Engineer: The target is a T9SS type A sorting domain-containing protein from Reichenbachiellaceae, possibly just one domain of it: VTAEDGVTIQDWLVTVTVEAEEVLSTSEEVAWSFYPNPVHDILKVKSLKEVTVYVMDLNGHQVLSAQKGTALELDVSGLGQGVYLLIVQDDKRIVSHKIVKEN

The starting nanobody, numbered sequentially, is: QVQLVEYGGGSVQAGGYLRLSCVASGSTSGIIWMGWYRQAPGKERELVASIYSGETIEYADSVKGRFTISRDNAKNTVYLQMNSLKPEDTAVYYCAALSLDGYEYAYWGQGTQVTVSS

This is the structural model for those sequences.
Amino acid sequence: VTAEDGVTIQDWLVTVTVEAEEVLSTSEEVAWSFYPNPVHDILKVKSLKEVTVYVMDLNGHQVLSAQKGTALELDVSGLGQGVYLLIVQDDKRIVSHKIVKEN
Amino acid sequence: QVQLVEYGGGSVQAGGYLRLSCVASGSTSGIIWMGWYRQAPGKERELVASIYSGETIEYADSVKGRFTISRDNAKNTVYLQMNSLKPEDTAVYYCAALSLDGYEYAYWGQGTQVTVSS
């Protein structure tokens, strides 16, 4: 296994655990994640702290109602295929992420 | 590229008011979000108020009812009207903006000091 490209789910979990403990002393770690990308129906957003999220098209129009929480499920099944922006805001920053919607 | 400059900071007694402004310049047509953050000495930065697409407005619980954010798109300017100021509002106030220019992070101003004395 160590010589192959096998999935090491256990290593992922251990890395996340150690990183979370050390992150308590630093603000430079990834504050949230979103998946899947590309997305078909539900985009999940998970965050260490409460975030407000928005989804907009590339013309600047909001296409979903804003949602707030630490574990969000965004129903994008009604959106057309294409590229959208996931806007994530917490008490310290605001960041845009490109997401790809596929049917 | 977007540049942000804050104006209107200063010193005031508790119960007073100030109006901050933040003027955006450069490639401003893509700005979709503007807001105010603040950082008090020894504390982490916190969101104060934001305005998304000119229609969605959010406030921190600690300022609701006292602060009002507004935007003048023609002047590329966002305002923060701060009423009933308290000593705990003392902080450096930073303007921030998010744009559709491919840069995924917010642009930040240099900050303006607000000091509220008892």

Analyst: All structures here are computer models, and the binding effects are predicted from them, not measured.

Engineer: Take the nanobody mutations Tyr52→Ser/Leu98→Tyr/Tyr103→Glu. Tyr52 in CDR2 rests against target Tyr54 and Met56. In CDR3, Leu98 meets target Ile87 and Ile94, and Tyr103 grazes target Ser96.

Analyst: The variant is predicted to impair binding, and no reliable pose emerges. Shrinking residue 52 and enlarging residue 98 may both disturb hydrophobic contacts.

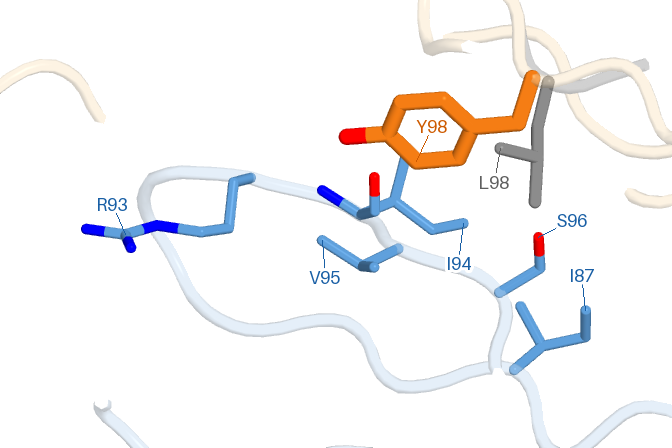
Leu98→Tyr overlaid on the parent's pose near target Ile87 and Ile94, with the old side chain gray, the new one orange and target residues blue. Only one of the repeated predictions is pictured each time, with dashes for its possible hydrogen bonds; the text follows the consensus of the predictions, so the two can differ.

Engineer: What about Trp33→Tyr/Tyr52→Leu/Gly54→Ser? Trp33 in CDR1 hydrogen-bonds to target Gln89 and lies against Ile94, while Gly54 has no lasting contact.

Analyst: The predicted effect is strongly positive, and this becomes the parent. Tyr33 keeps both contacts and also leans on target Gln89. Leu52 still covers target Tyr54 and Met56, while Ser54 has no steady partner. The smaller side chains at 33 and 52 may fit more comfortably, though neither is tested alone.

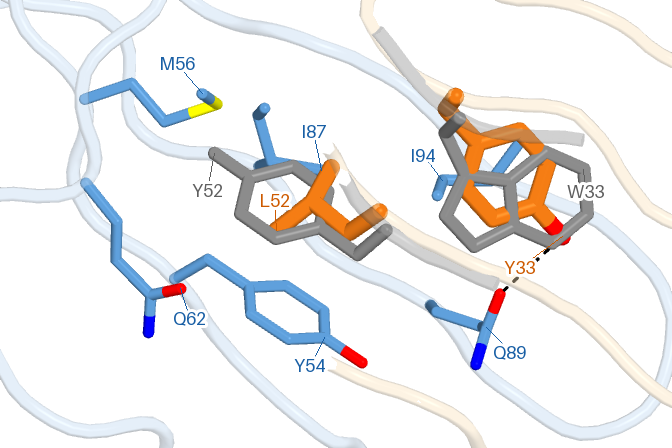
Tyr52→Leu and Trp33→Tyr beside target Tyr54, Met56, Gln89 and Ile94.

Engineer: Next is Thr56→Ser/Leu100→Ile/Glu104→Gly/Tyr105→Asn. Thr56 touches target Tyr54 and hydrogen-bonds to Gln62, and Leu100 skims the target's Leu58 loop. Glu104 bonds through its backbone to target Ser96, and Tyr105 sits against target Val95.

Analyst: It comes out behind in the prediction. Ser56 and Gly104 preserve their contacts and Ile100 reaches target Leu58 and Asn59, but Asn105 only brushes Val95. Losing that aromatic cover may outweigh gains elsewhere.

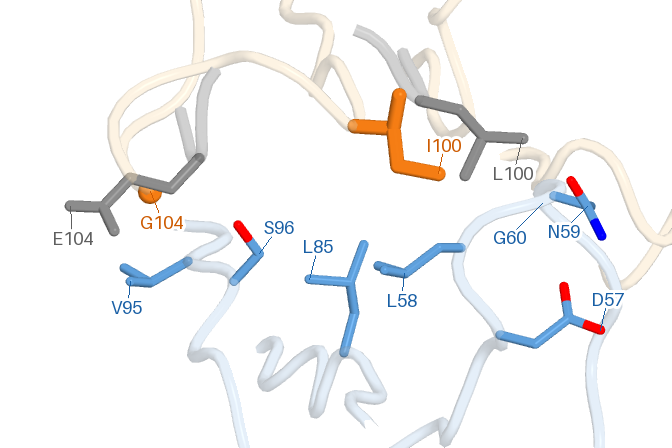
Leu100→Ile and Glu104→Gly near target Leu58, Asn59 and Ser96.

Engineer: And Leu52→Ile/Tyr105→Trp/Ala106→Leu? Leu52 covers target Tyr54 and Met56, Tyr105 meets target Val95, and Ala106 just reaches target Ile94.

Analyst: This is predicted to bind much more weakly. Ile52 adds target Ile87 and Leu106 contacts Ile94, but Trp105 leaves Val95 and the pose shifts. Framework contacts with target Lys92 and Arg93 are lost, as is Leu98's with Ile94. Extra CDR3 bulk plausibly displaces the nanobody.

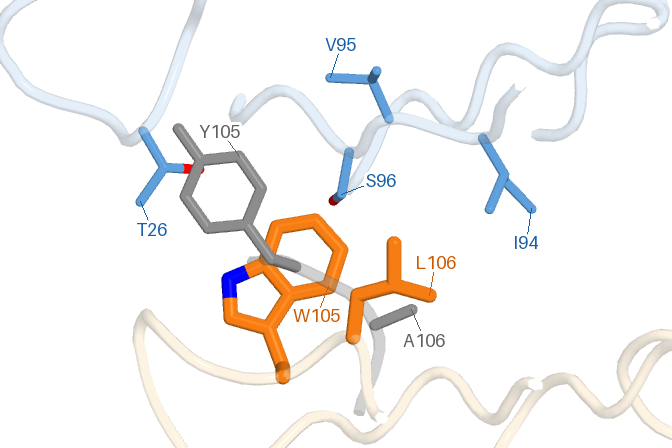
Tyr105→Trp and Ala106→Leu by target Ile94, Val95 and Ser96.

Engineer: How does Leu100→Val/Tyr103→Ile/Glu104→Gly fare? Leu100 and Tyr103 touch the target only lightly, and Glu104 has its backbone bonds to target Ser96.

Analyst: It is predicted to improve binding and becomes the parent. In a shifted pose, Val100 meets target Leu58 and Leu85, and Ile103 meets Leu85, His97 and Lys98. Gly104 keeps the backbone bonds, and Ser50 and Ser54 gain hydrogen bonds to target Gln89 and Gln62, though Tyr105 leaves Val95. Compact branched side chains seem to suit this patch.

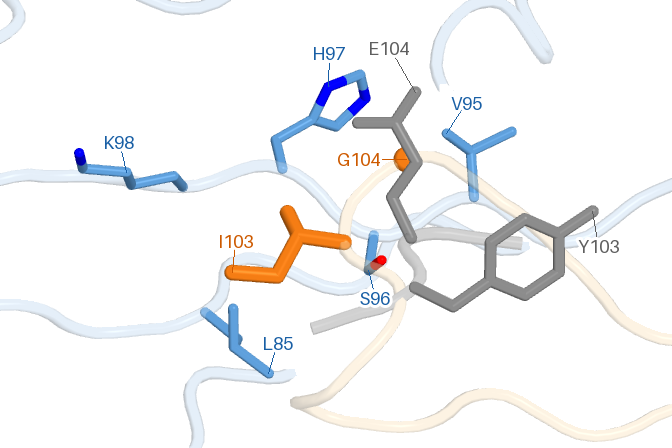
Glu104→Gly and Tyr103→Ile along target Leu85, Ser96, His97 and Lys98.

Engineer: Consider Ile32→Val/Met34→Thr/Glu58→Phe. Ile32 contacts target Met56 and Ile87, and Met34 has no steady partner. Glu58 hydrogen-bonds to target Thr52 and Tyr54 and forms a salt bridge with Lys68.

Analyst: This comes out ahead in the prediction, so all three carry forward. Val32 and Phe58 make only glancing contacts and Thr34 nothing steady, while Tyr33 gains target Ile87. The contacts don't explain the gain well, but the salt bridge appears dispensable.

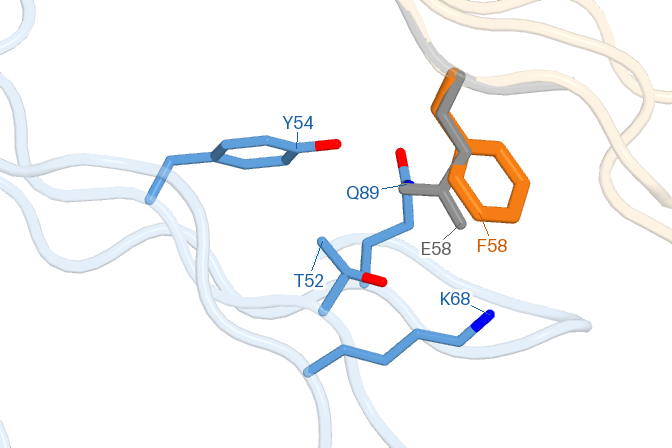
Glu58→Phe facing target Thr52, Tyr54, Lys68 and Gln89.

Engineer: What of Leu52→Asn/Ser54→Leu/Gly102→Asn/Ile103→Tyr? Leu52 and Ile103 hold the contacts described, Ser54 bonds to target Gln62, and Gly102 grazes target Ser96.

Analyst: The predicted effect is strongly negative, with no dependable pose. Likely costs include making residue 52 polar against a hydrophobic surface and removing Ser54's hydroxyl.

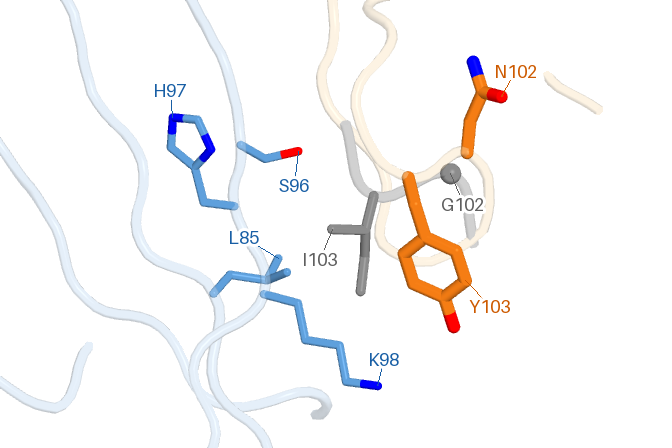
Ile103→Tyr and Gly102→Asn overlaid on the parent's pose near target Leu85, Ser96 and Lys98.

Engineer: Then Leu52→Phe/Thr56→Arg/Gly102→Val/Gly104→Ser? Leu52 lies over target Tyr54 and Met56, Thr56 bonds to target Gln62, and both glycines adjoin target Ser96.

Analyst: It is predicted to impair binding severely, and its placement is uncertain. Every side chain grows, so crowding is plausible, but no single mutation can be blamed.

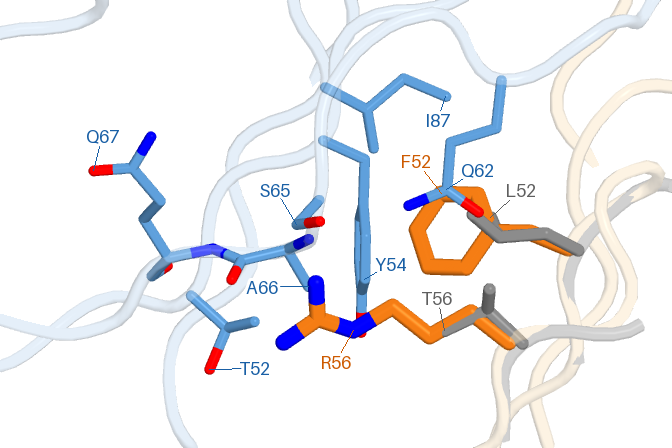
Leu52→Phe and Thr56→Arg overlaid on the parent's pose near target Tyr54 and Gln62.

Engineer: Now Tyr33→Thr/Thr56→Asn/Leu98→Tyr. Tyr33 and Leu98 both contact target Ile87 and Ile94, while Tyr33 bonds to target Gln89 and Thr56 to Gln62.

Analyst: This falls far behind in the prediction, without a trustworthy pose. Threonine is probably too short to replace Tyr33, and tyrosine may be too large at 98.

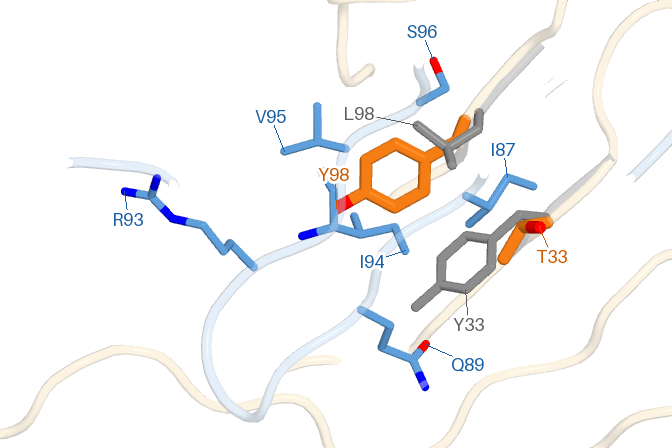
Leu98→Tyr and Tyr33→Thr overlaid on the parent's pose near target Ile87, Gln89 and Ile94.

Engineer: What happens with Tyr33→Ser/Ser54→Thr/Ile103→Leu? The old residues engage target Gln89, Gln62 and the Leu85 patch, respectively.

Analyst: The variant is predicted to bind far more weakly. The pose moves, all three new residues touch only lightly, and their hydrogen bonds to target Gln89 and Gln62 disappear. Even the conservative swaps may matter here, although losing the ring at 33 could dominate.

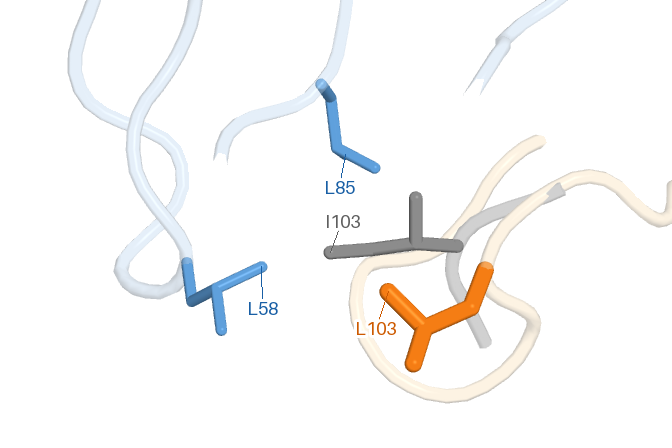
Ile103→Leu near target Leu58 and Leu85, with the parent overlaid on the new pose.

Engineer: Take Ser53→Lys/Val100→Ala/Gly102→Arg/Gly104→Pro. Ser53 bonds to the backbone of target Gly60, Val100 touches target Leu58, and the glycines flank target Ser96.

Analyst: The predicted effect is negative. Lys53 bonds to the backbone of target Asn59 instead, Arg102 only brushes Ser96, and Pro104 retains backbone bonding. Ala100 hardly reaches target Leu58, so reduced hydrophobic contact may contribute.

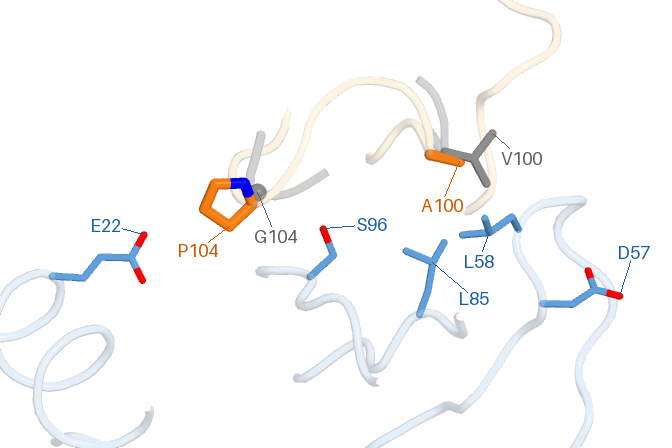
Gly104→Pro and Val100→Ala near target Leu58, Leu85 and Ser96.

Engineer: And Val100→Ile/Ile103→Val/Tyr105→Gly? Val100 meets target Leu58, Ile103 spans target Leu85, His97 and Lys98, and Tyr105 skims target Ser96.

Analyst: It comes out well behind in the prediction. Ile100 touches target Leu58 and Leu85, but Val103 keeps only Lys98 and Gly105 makes little contact. The shorter residue 103 probably underfills its patch, and glycine may loosen the loop.

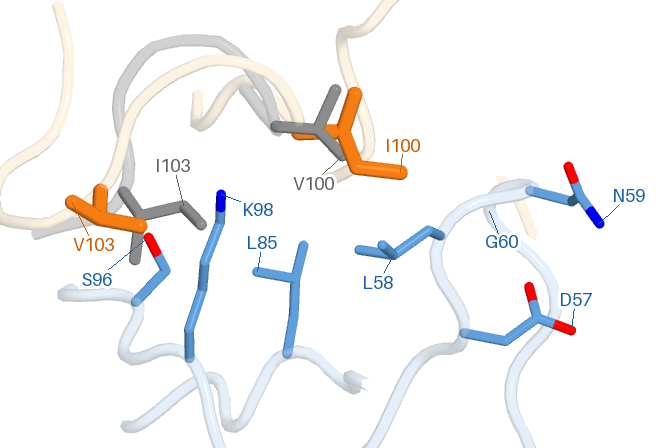
Ile103→Val and Val100→Ile near target Leu58, Leu85 and Lys98, with the parent overlaid on the new pose.

Engineer: How about Glu55→Gly/Phe58→Asp/Gly102→Arg/Ala106→Pro? Glu55 has no steady contact. Phe58 loosely faces target Lys68 and Gln89, Gly102 grazes target Ser96, and Ala106 grazes Ile94.

Analyst: This is predicted to bind more tightly and becomes the parent. Asp58 hydrogen-bonds to target Gln89, Pro106 rests on Ile94, and Tyr105 regains Val95, although Tyr33 loses Ile87. Gly55 and Arg102 add no firm contact. The new bond and a stiffer CDR3 may both help.

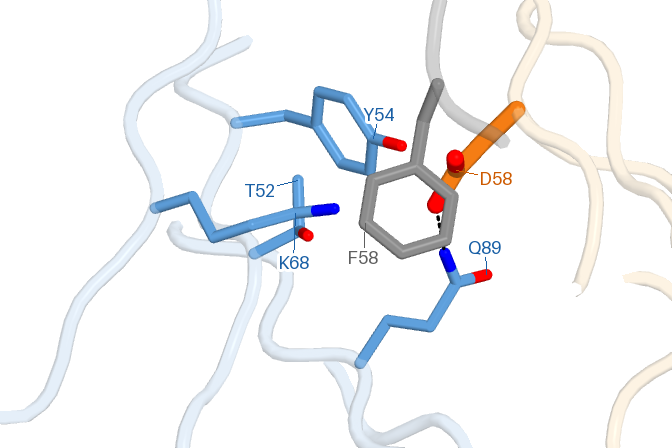
Phe58→Asp beside target Thr52, Tyr54, Lys68 and Gln89.

Engineer: Next, Tyr33→Thr/Val100→Pro/Ile103→Arg. Tyr33 engages target Gln89 and Ile94, Val100 target Leu58, and Ile103 the patch around target Leu85.

Analyst: A large negative effect is predicted. The pose shifts, Thr33 keeps only target Ile94, Pro100 and Arg103 make faint contacts, and Gly104 loses some bonding to Ser96. Arginine probably suits a hydrophobic spot beside target Lys98 poorly.

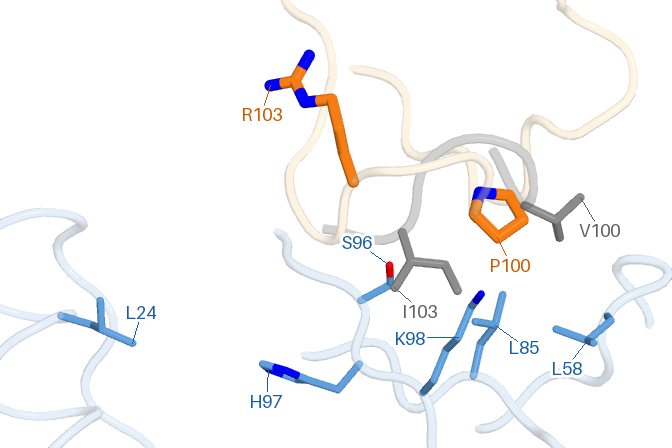
Ile103→Arg and Val100→Pro near target Leu58, Leu85, His97 and Lys98.

Engineer: What about Asp58→Asn/Ile103→Pro/Gly104→Leu? Asp58 bonds to target Gln89, Ile103 covers target Leu85, His97 and Lys98, and Gly104 pairs with target Ser96.

Analyst: It is predicted to impair binding. Leu104 keeps the backbone bonds, but Asn58 loses the hydrogen bond, Pro103 retains only target Lys98, and Tyr105 leaves Val95. Those losses likely account for the decline.

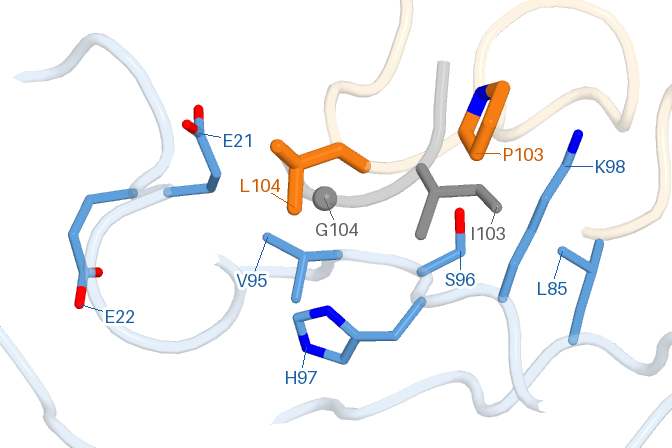
Gly104→Leu and Ile103→Pro along target Leu85, Ser96, His97 and Lys98.

Engineer: And Tyr33→Arg/Leu98→Val/Gly104→Met/Tyr105→Val? The old residues all contact the target's Ile94 to Ser96 stretch, with Tyr33 also on Gln89 and Leu98 on Ile87.

Analyst: The variant is predicted to bind much more weakly, and no convincing pose forms. Adding charge at 33 while trimming 98 and 105 probably undermines the hydrophobic center.

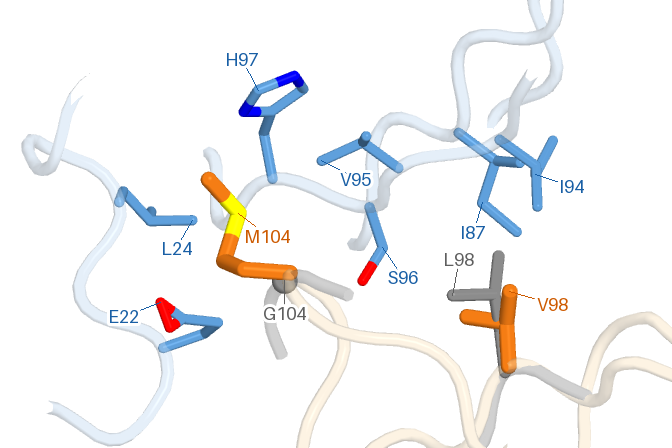
Gly104→Met and Leu98→Val overlaid on the parent's pose near target Ile87, Ile94 and Ser96.

Engineer: Which design is best overall?

Analyst: The parent that gained Glu55→Gly/Phe58→Asp/Gly102→Arg/Ala106→Pro, which comes out far ahead of the start in the prediction, with a confidently modelled interface: QVQLVEYGGGSVQAGGYLRLSCVASGSTSGIVYTGWYRQAPGKERELVASILSSGTIDYADSVKGRFTISRDNAKNTVYLQMNSLKPEDTAVYYCAALSVDRIGYPYWGQGTQVTVSS

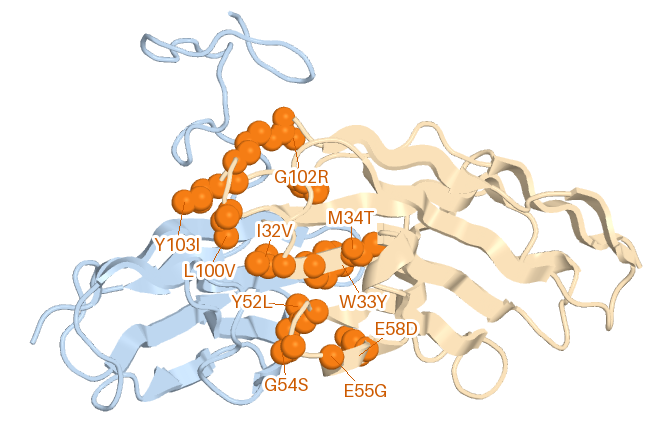
The final complex, with the target pale blue, the nanobody pale orange and side chains that differ from the start as orange spheres.

Engineer: What does this target want from a binder?

Analyst: The predictions favor well-fitted hydrophobic side chains: Leu52 on target Tyr54, Leu98 on target Ile87 and Ile94, Val100 on target Leu58, and Ile103 across target Leu85, His97 and Lys98. Tyr105 and Pro106 cover target Val95 and Ile94.

Around these, they favor Tyr33, Ser50 and Asp58 hydrogen-bonding to target Gln89, and small hydroxyl residues at 53, 54 and 56 bonding to target Gly60 and Gln62. Residue 104, preferably glycine, pairs its backbone with target Ser96. Framework Tyr37, Glu44 and Leu47 hold the target's Asp91 to Arg93 loop, with Glu44 salt-bridged to Lys92.

They disfavor small or charged residues at 33, polar ones at 52, and replacing Leu98, Ile103 or Tyr105. Because the mutations always come in groups, each individual preference remains an inference.